Student: The target is Late endosomal/lysosomal adaptor and MAPK and MTOR activator 5, from Mollusca.

Target sequence: MEKSLEKHLEETFKIPGVSGIICTDEQGLCLASKGVSNSNCSGSIASVAQQAEHLRKTSNSPSIYIESENGNLLIGRRENITMAIFKSD

Starting nanobody: QVQLQESGGGLVQAGGSLRLSCAASGYIEDFILVGWYRQAPGKEREFVAAIILQVFPYYADSVKGRFTISRDNAKNTVYLQMNSLKPEDTAVYYCAAARFSGKRLRLYWGQGTQVTVSS

The predicted pose of the binder on its target:
């Protein structure tokens, strides 16, 4: 049986301080999530990544870091998959 | 498809330093993760340090302040500078990299390099 994307994310990202991960396709459909109780922001995450590419036309998609009092968010896109990594501290 | 080769391991006295290198071969990489894990005898493999989305370094609490991860994109190489080494740092150190291939996450591992820290 093929491992789910959620299982792969869990195994790959055993990193202290990571409280959640969301992966979306290029339209913002949630493909997998871990540690996030509500994934309805997946469309917004994909949109942020897509708009960042319009701001910086490069050969690679830009990485986006959002700092807040409620935690930090890292967003990036590779191979038409958008990934968001939530860090609680 | 992606091959990872570690180097720079060895025997060192406590308090000493080592620099590990991980050279990737074969492919250009927009890896979402490149980093280092380690496995001591009788223990599960554990996270040491990684660069996520090519920008943000993360460290295990046990190595913060002593280890520094970096990369050289021109050489397609990831480094782990290990300072103030302790006997509990003794382990096989593995380079790891992850990327998507389509909708599948692919995780690649090196063969490992032994680091032994004597007291």
């Amino acid at each position: 049986m093929e491992k789910s994307l959620e299982k792969h994310l869990e195994e790959t990202f055993k990193i202290p301080g990571v409280s959640g991960i969301i992966c979306t396709d290029e339209q913002g459909l949630c493909l997998a999530s871990k540690g996030v109780s509500n994934s309805n922001c997946s469309g917004s995450i994909a949109s942020v990544a897509q708009q960042a590419e319009h701001l910086r036309k490069t050969s690679n998609s830009p990485s986006i870091y959002i700092e807040s009092e409620n935690g930090n968010l890292l967003i990036g896109r590779r191979e038409n998959i958008t990934m968001a990594i939530f860090k609680s501290d | 498809q992606v091959q990872l080769q570690e180097s720079g391991g060895g025997l060192v006295q406590a308090g000493g330093s080592l620099r590990l290198s991980c050279a990737a071969s074969g492919y250009i990489e927009d890896f979402i993760l490149v980093g280092w894990y380690r496995q001591a005898p009788g223990k599960e493999r554990e996270f040491v340090a990684a660069i996520i989305l090519q920008v943000f370094p993360y460290y295990a609490d046990s190595v913060k302040g002593r280890f520094t991860i970096s990369r050289d994109n021109a050489k397609n190489t990831v480094y782990l500078q290990m300072n103030s080494l302790k006997p509990e740092d003794t382990a096989v150190y593995y380079c790891a990299a992850a990327r998507f291939s389509g909708k599948r996450l692919r995780l690649y591992w090196g063969q490992g390099t032994q680091v032994t820290v004597s007291s």

Tutor: All structures here are computed, so every effect on binding is a prediction rather than a measurement.

Student: Numbering sequentially along each chain, does F100N in CDR3 give the binder better affinity than the starting design has?

Tutor: No, poorer predicted affinity. F100 rests against target E79, I81 and M83, while the variant has no reliably modelled pose. Asparagine may be too polar for this partly greasy patch.

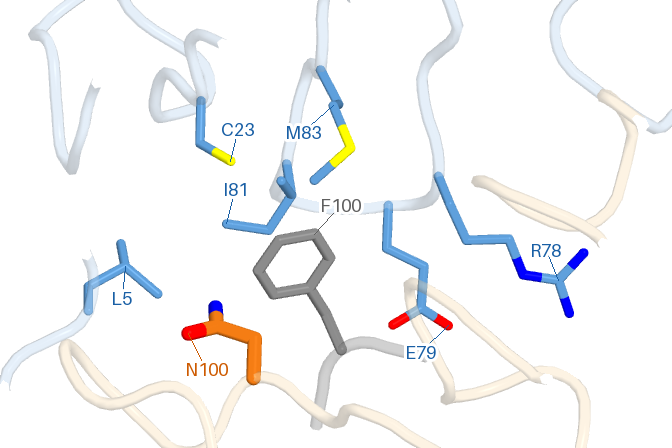
Binder F100N, with the old side chain gray, the new one orange, and target residues including E79, I81 and M83 blue. The close-ups each come from a single predicted structure, whose polar contacts are dashed; the text counts only contacts that most of the models share.

Student: What happens to binding with I32V in CDR1?

Tutor: It probably improves, making this the running best. Valine, one carbon smaller, keeps isoleucine's contacts with target R78 and M83 but loses F13. The contacts alone don't explain the gain.

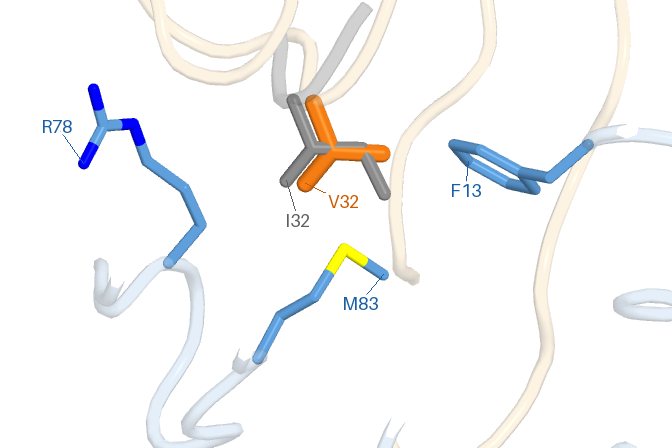
Binder I32V beside target F13, R78 and M83.

Student: Does combining F56L and Y58V in CDR2 with A98Q and L107H in CDR3 improve binding?

Tutor: Yes, as modelled, and all four carry forward. Binder L56 keeps target Y65 and L74 and adds K87, while binder V58 gives up K87 and keeps target I15. Glutamine 98 hydrogen-bonds to target T12, which alanine only grazes, and position 107 shifts from T12 to target H8. Binder L33, Y37 and L105 lose contacts around target T12 and F13. The new hydrogen bond may help, but no swap is isolated.

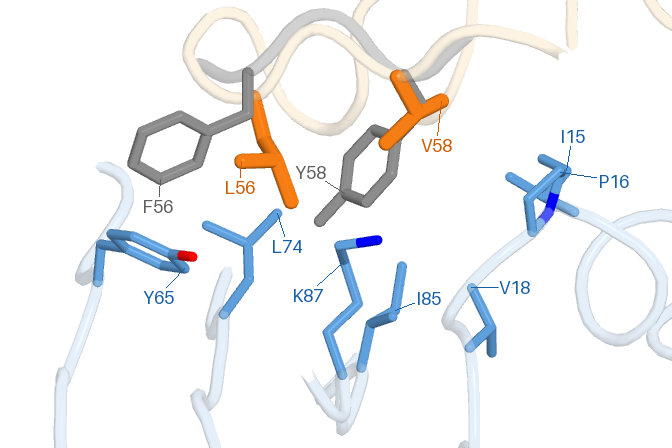
Binder Y58V and F56L near target I15, Y65, L74 and K87.

Student: Is binding diminished with L53F in CDR2 and L105N in CDR3?

Tutor: Yes, greatly, the prediction says. Binder L53 lies against target L74, G76 and R78, its backbone bonded to S63, and binder L105 touches target H8. The variant has no dependable pose. Crowding by the ring or loss of nonpolar contact at 105 could be responsible.

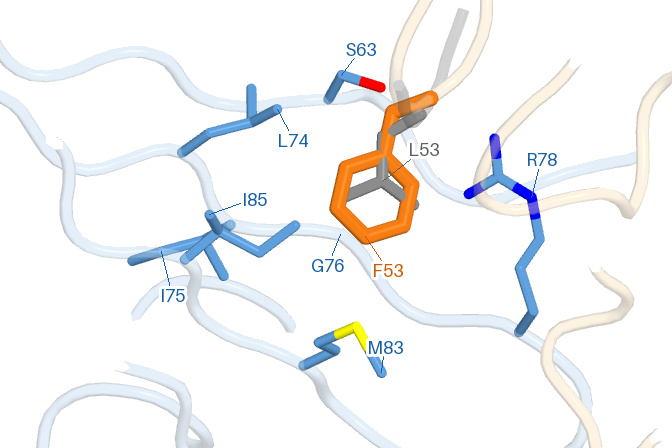
Binder L53F among target S63, L74, G76 and R78.

Student: Do Y59L in CDR2 and H107Y in CDR3 give better affinity than the running best has?

Tutor: No, poorer computed affinity. Position 59 only brushes target P16 either way. Tyrosine 107 keeps target H8 and adds M1, K3 and E11, but binder Q98 loses its hydrogen bond to target T12. Extra contacts need not mean a better fit.

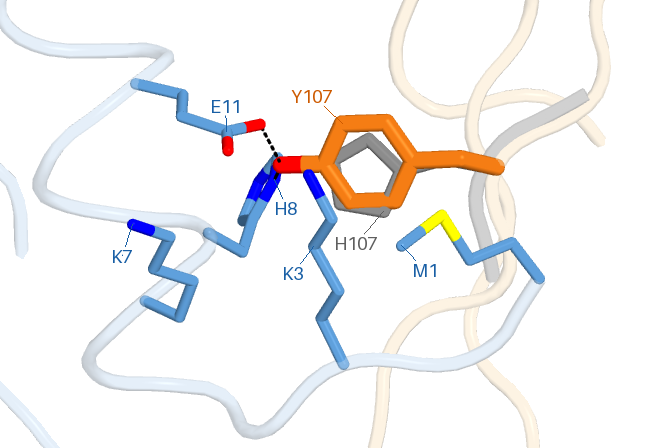
Binder H107Y near target M1, K3, H8 and E11.

Student: What happens when CDR2 carries L53T and V55L?

Tutor: Binding probably deteriorates sharply. Threonine 53 keeps the backbone bond to target S63 and trades R78 for I75. Leucine 55 reaches target Y65, which binder L56 loses. A short polar residue at 53 may cover the target's nonpolar strand poorly, though either swap could be at fault.

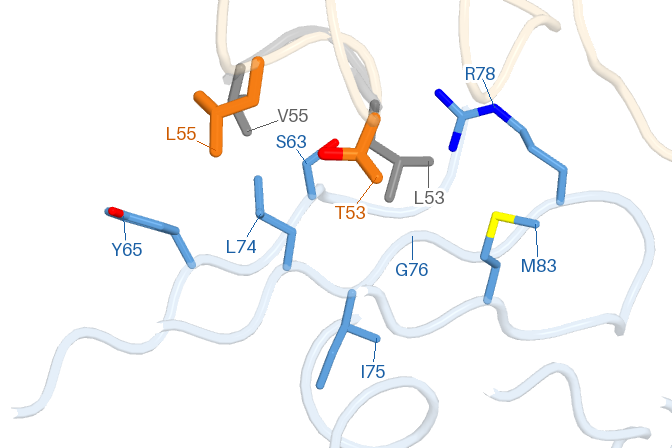
Binder L53T and V55L beside target S63, Y65, L74 and G76.

Student: Does the step with F100A and H107L, both in CDR3, improve binding?

Tutor: No, it's predicted to be roughly neutral, so neither stays. Alanine 100 loses target I81 and M83, keeping E79 and adding R78, and leucine 107 loosens contact with target H8. New backbone hydrogen bonds from binder G102 to target E79 and N80 may compensate.

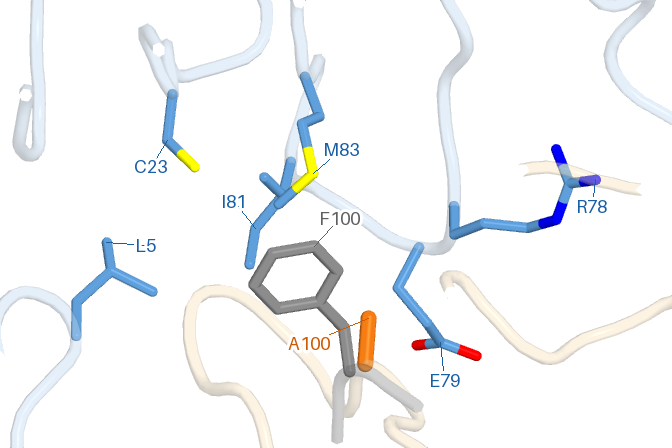
Binder F100A near target R78, E79, I81 and M83.

Student: Is binding diminished with I52D in CDR2?

Tutor: Yes, the expected loss is large. Isoleucine nestles against target L74 and I85, and with aspartate no trustworthy pose emerges. Burying a charge against those hydrophobic side chains is probably costly.

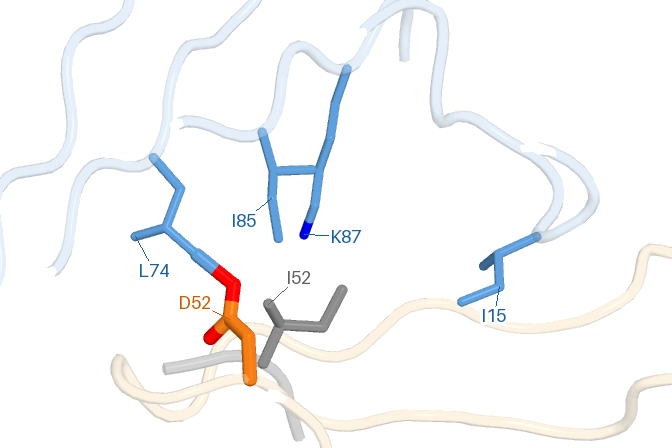
Binder I52D beside target I15, L74 and I85.

Student: Does L53Q, on its own, beat the running best's affinity?

Tutor: No, predicted affinity is poorer. Glutamine keeps target S63 and L74, loses G76 and R78, and gains I85 and a hydrogen bond to M83's backbone. That bond apparently doesn't repay taking a polar amide out of water.

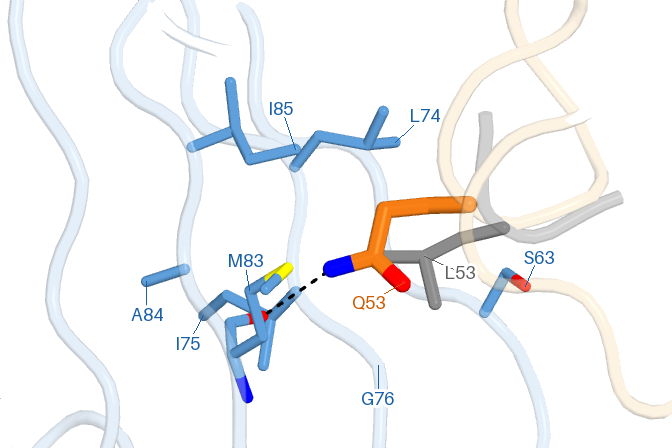
Binder L53Q among target S63, L74, M83 and I85.

Student: What happens with V32Q in CDR1?

Tutor: Binding probably deteriorates a great deal. The side chain moves from target R78 to M83, binder D30 ends up near the similarly negative target E79, and binder L56 and F100 lose contacts. The longer, polar residue may unsettle how the binder sits.

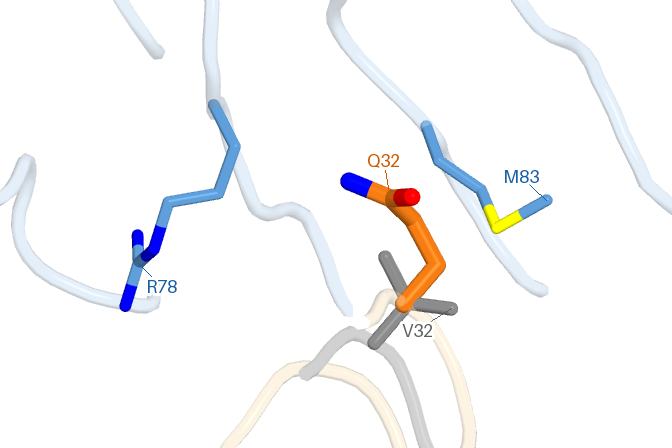
Binder V32Q with target R78 and M83.

Student: Does E29W, also in CDR1, improve binding?

Tutor: No, it makes modelled binding worse. Tryptophan keeps the backbone bond to target R78, leans on N60 and R78, and hydrogen-bonds to S61's backbone. These gains don't explain the decline; losing a negative charge near the arginine might.

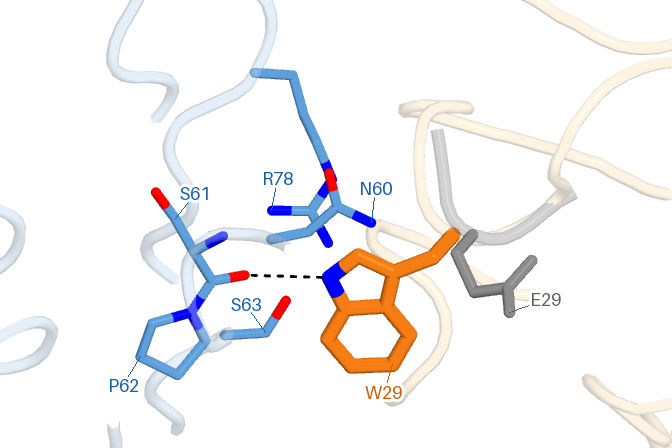
Binder E29W near target N60, S61 and R78.

Student: Is binding diminished with I52L in CDR2 and K103R in CDR3?

Tutor: No, it is predicted to be enhanced, and both join the running best. Lysine 103 only skims target I81, whereas arginine forms a salt bridge with target D25 and lies against L31. Leucine 52 keeps target I85 but loses L74, while binder L53 gains target I75 and I85. The charge pair, the repacking or both may help.

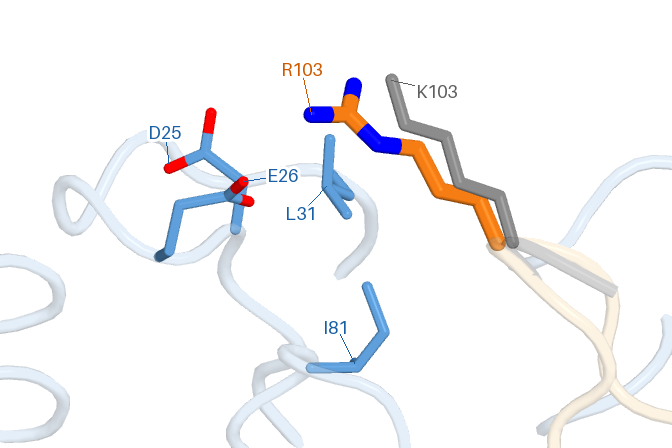
Binder K103R beside target D25, L31 and I81.

Student: Do R104H and L105H in CDR3 give better affinity than the running best has?

Tutor: No, far poorer predicted affinity. Histidine 104 still touches target E2 but lacks arginine's salt bridge, as fits a mostly uncharged side chain. Histidine 105 gives up target L5 and bonds to the backbone of K3 and S4. Those bonds, and a new salt bridge from binder R99 to target E79, seemingly cannot compensate.

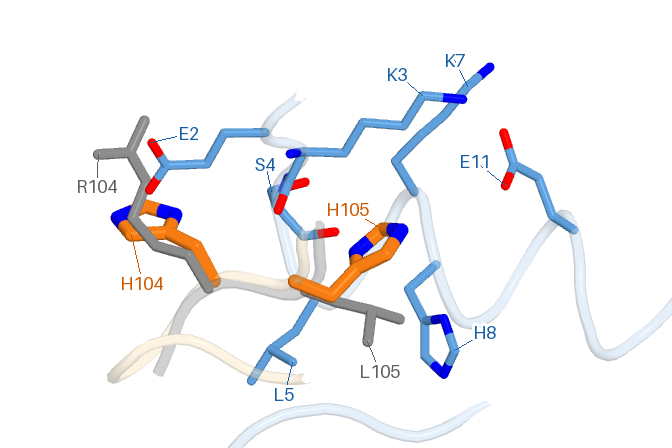
Binder L105H and R104H near target E2, K3, S4, L5 and H8.

Student: What happens when CDR3 carries Q98N and R103H?

Tutor: Binding probably deteriorates. The shorter asparagine loses the hydrogen bond to target T12, and histidine keeps target L31 but loses the D25 salt bridge. CDR1 also loses bonds to target N60. This step can't separate those costs.

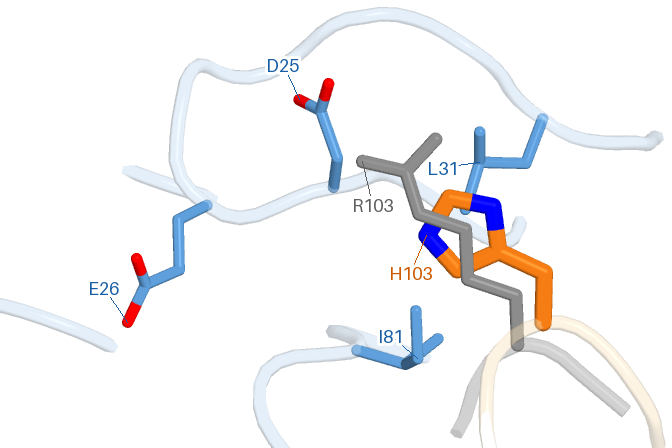
Binder R103H beside target D25, L31 and I81.

Student: Do L56Y in CDR2 and L105P in CDR3 improve binding?

Tutor: No, they make computed binding worse. Tyrosine keeps target Y65, L74 and K87, and proline keeps target L5 and H8 while adding S4. Binder R103 loses target L31, but otherwise the contacts explain little. Proline may constrain the loop unfavorably.

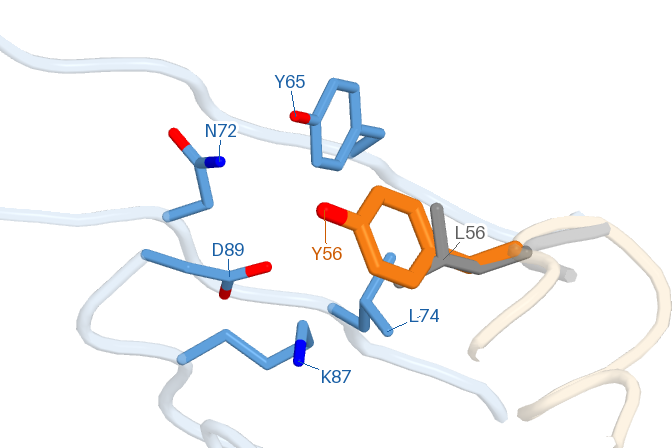
Binder L56Y among target Y65, L74 and K87.

Student: Is binding diminished with V34I in CDR1 and H107R in CDR3?

Tutor: No, it is predicted to stay about level, so the running best stands. Position 34 has no stable target contact either way. Arginine 107 keeps target E11 but loses histidine's hydrogen bonds to H8, suggesting those are dispensable.

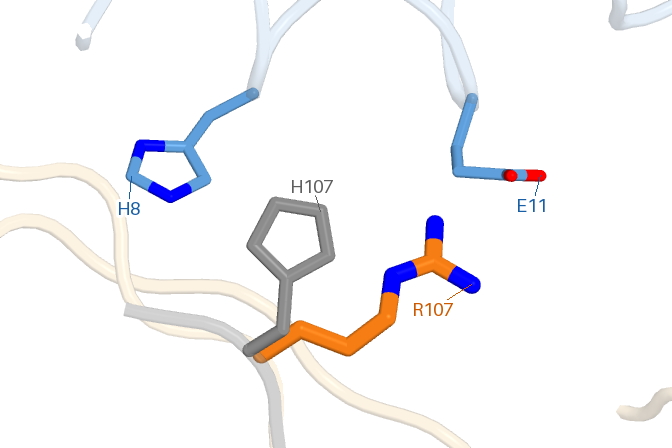
Binder H107R with target H8 and E11.

Student: Which design is best overall?

Tutor: The one carrying I32V, I52L, F56L, Y58V, A98Q, K103R and L107H. It is predicted to bind far better than the start, with a confidently modelled interface.

Its sequence: QVQLQESGGGLVQAGGSLRLSCAASGYIEDFVLVGWYRQAPGKEREFVAAILLQVLPVYADSVKGRFTISRDNAKNTVYLQMNSLKPEDTAVYYCAAQRFSGRRLRHYWGQGTQVTVSS

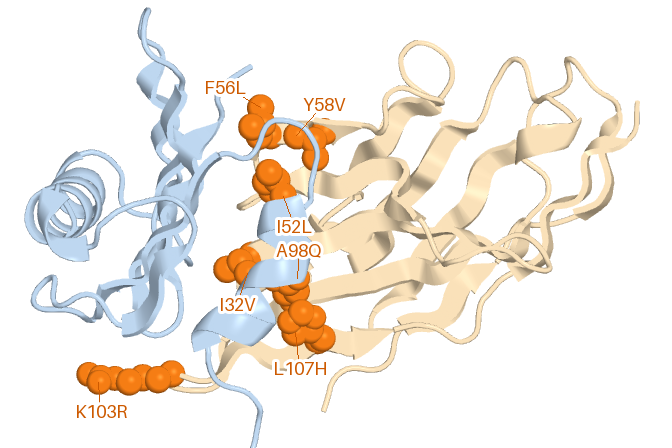
The final complex, with the target pale blue, the binder pale orange and side chains that differ from the start as orange spheres.

Student: So what does this target want from a binder?

Tutor: The predictions favor medium-sized nonpolar side chains in CDR2. Leucines at 52, 53 and 56 cover the target's strands around Y65, L74 and I85, while framework F47 and binder V58 meet target I15. In CDR1 they favor a compact valine at 32, against target R78 and M83.

In CDR3 they favor long polar side chains with matching partners: arginine 103 for target D25, arginine 104 for target E2 and glutamine 98 for target T12, alongside leucine 105 against target L5 and H8. That evidence comes from combined swaps, so individual credit is uncertain. Positions 100 and 107 tolerate some substitutions.

They disfavor aspartate at 52, polar residues at 32 and 53, asparagine at 100, tryptophan at 29, and combinations that put histidine in place of the salt-bridging arginines. Matching the local chemistry appears to matter more than adding contacts.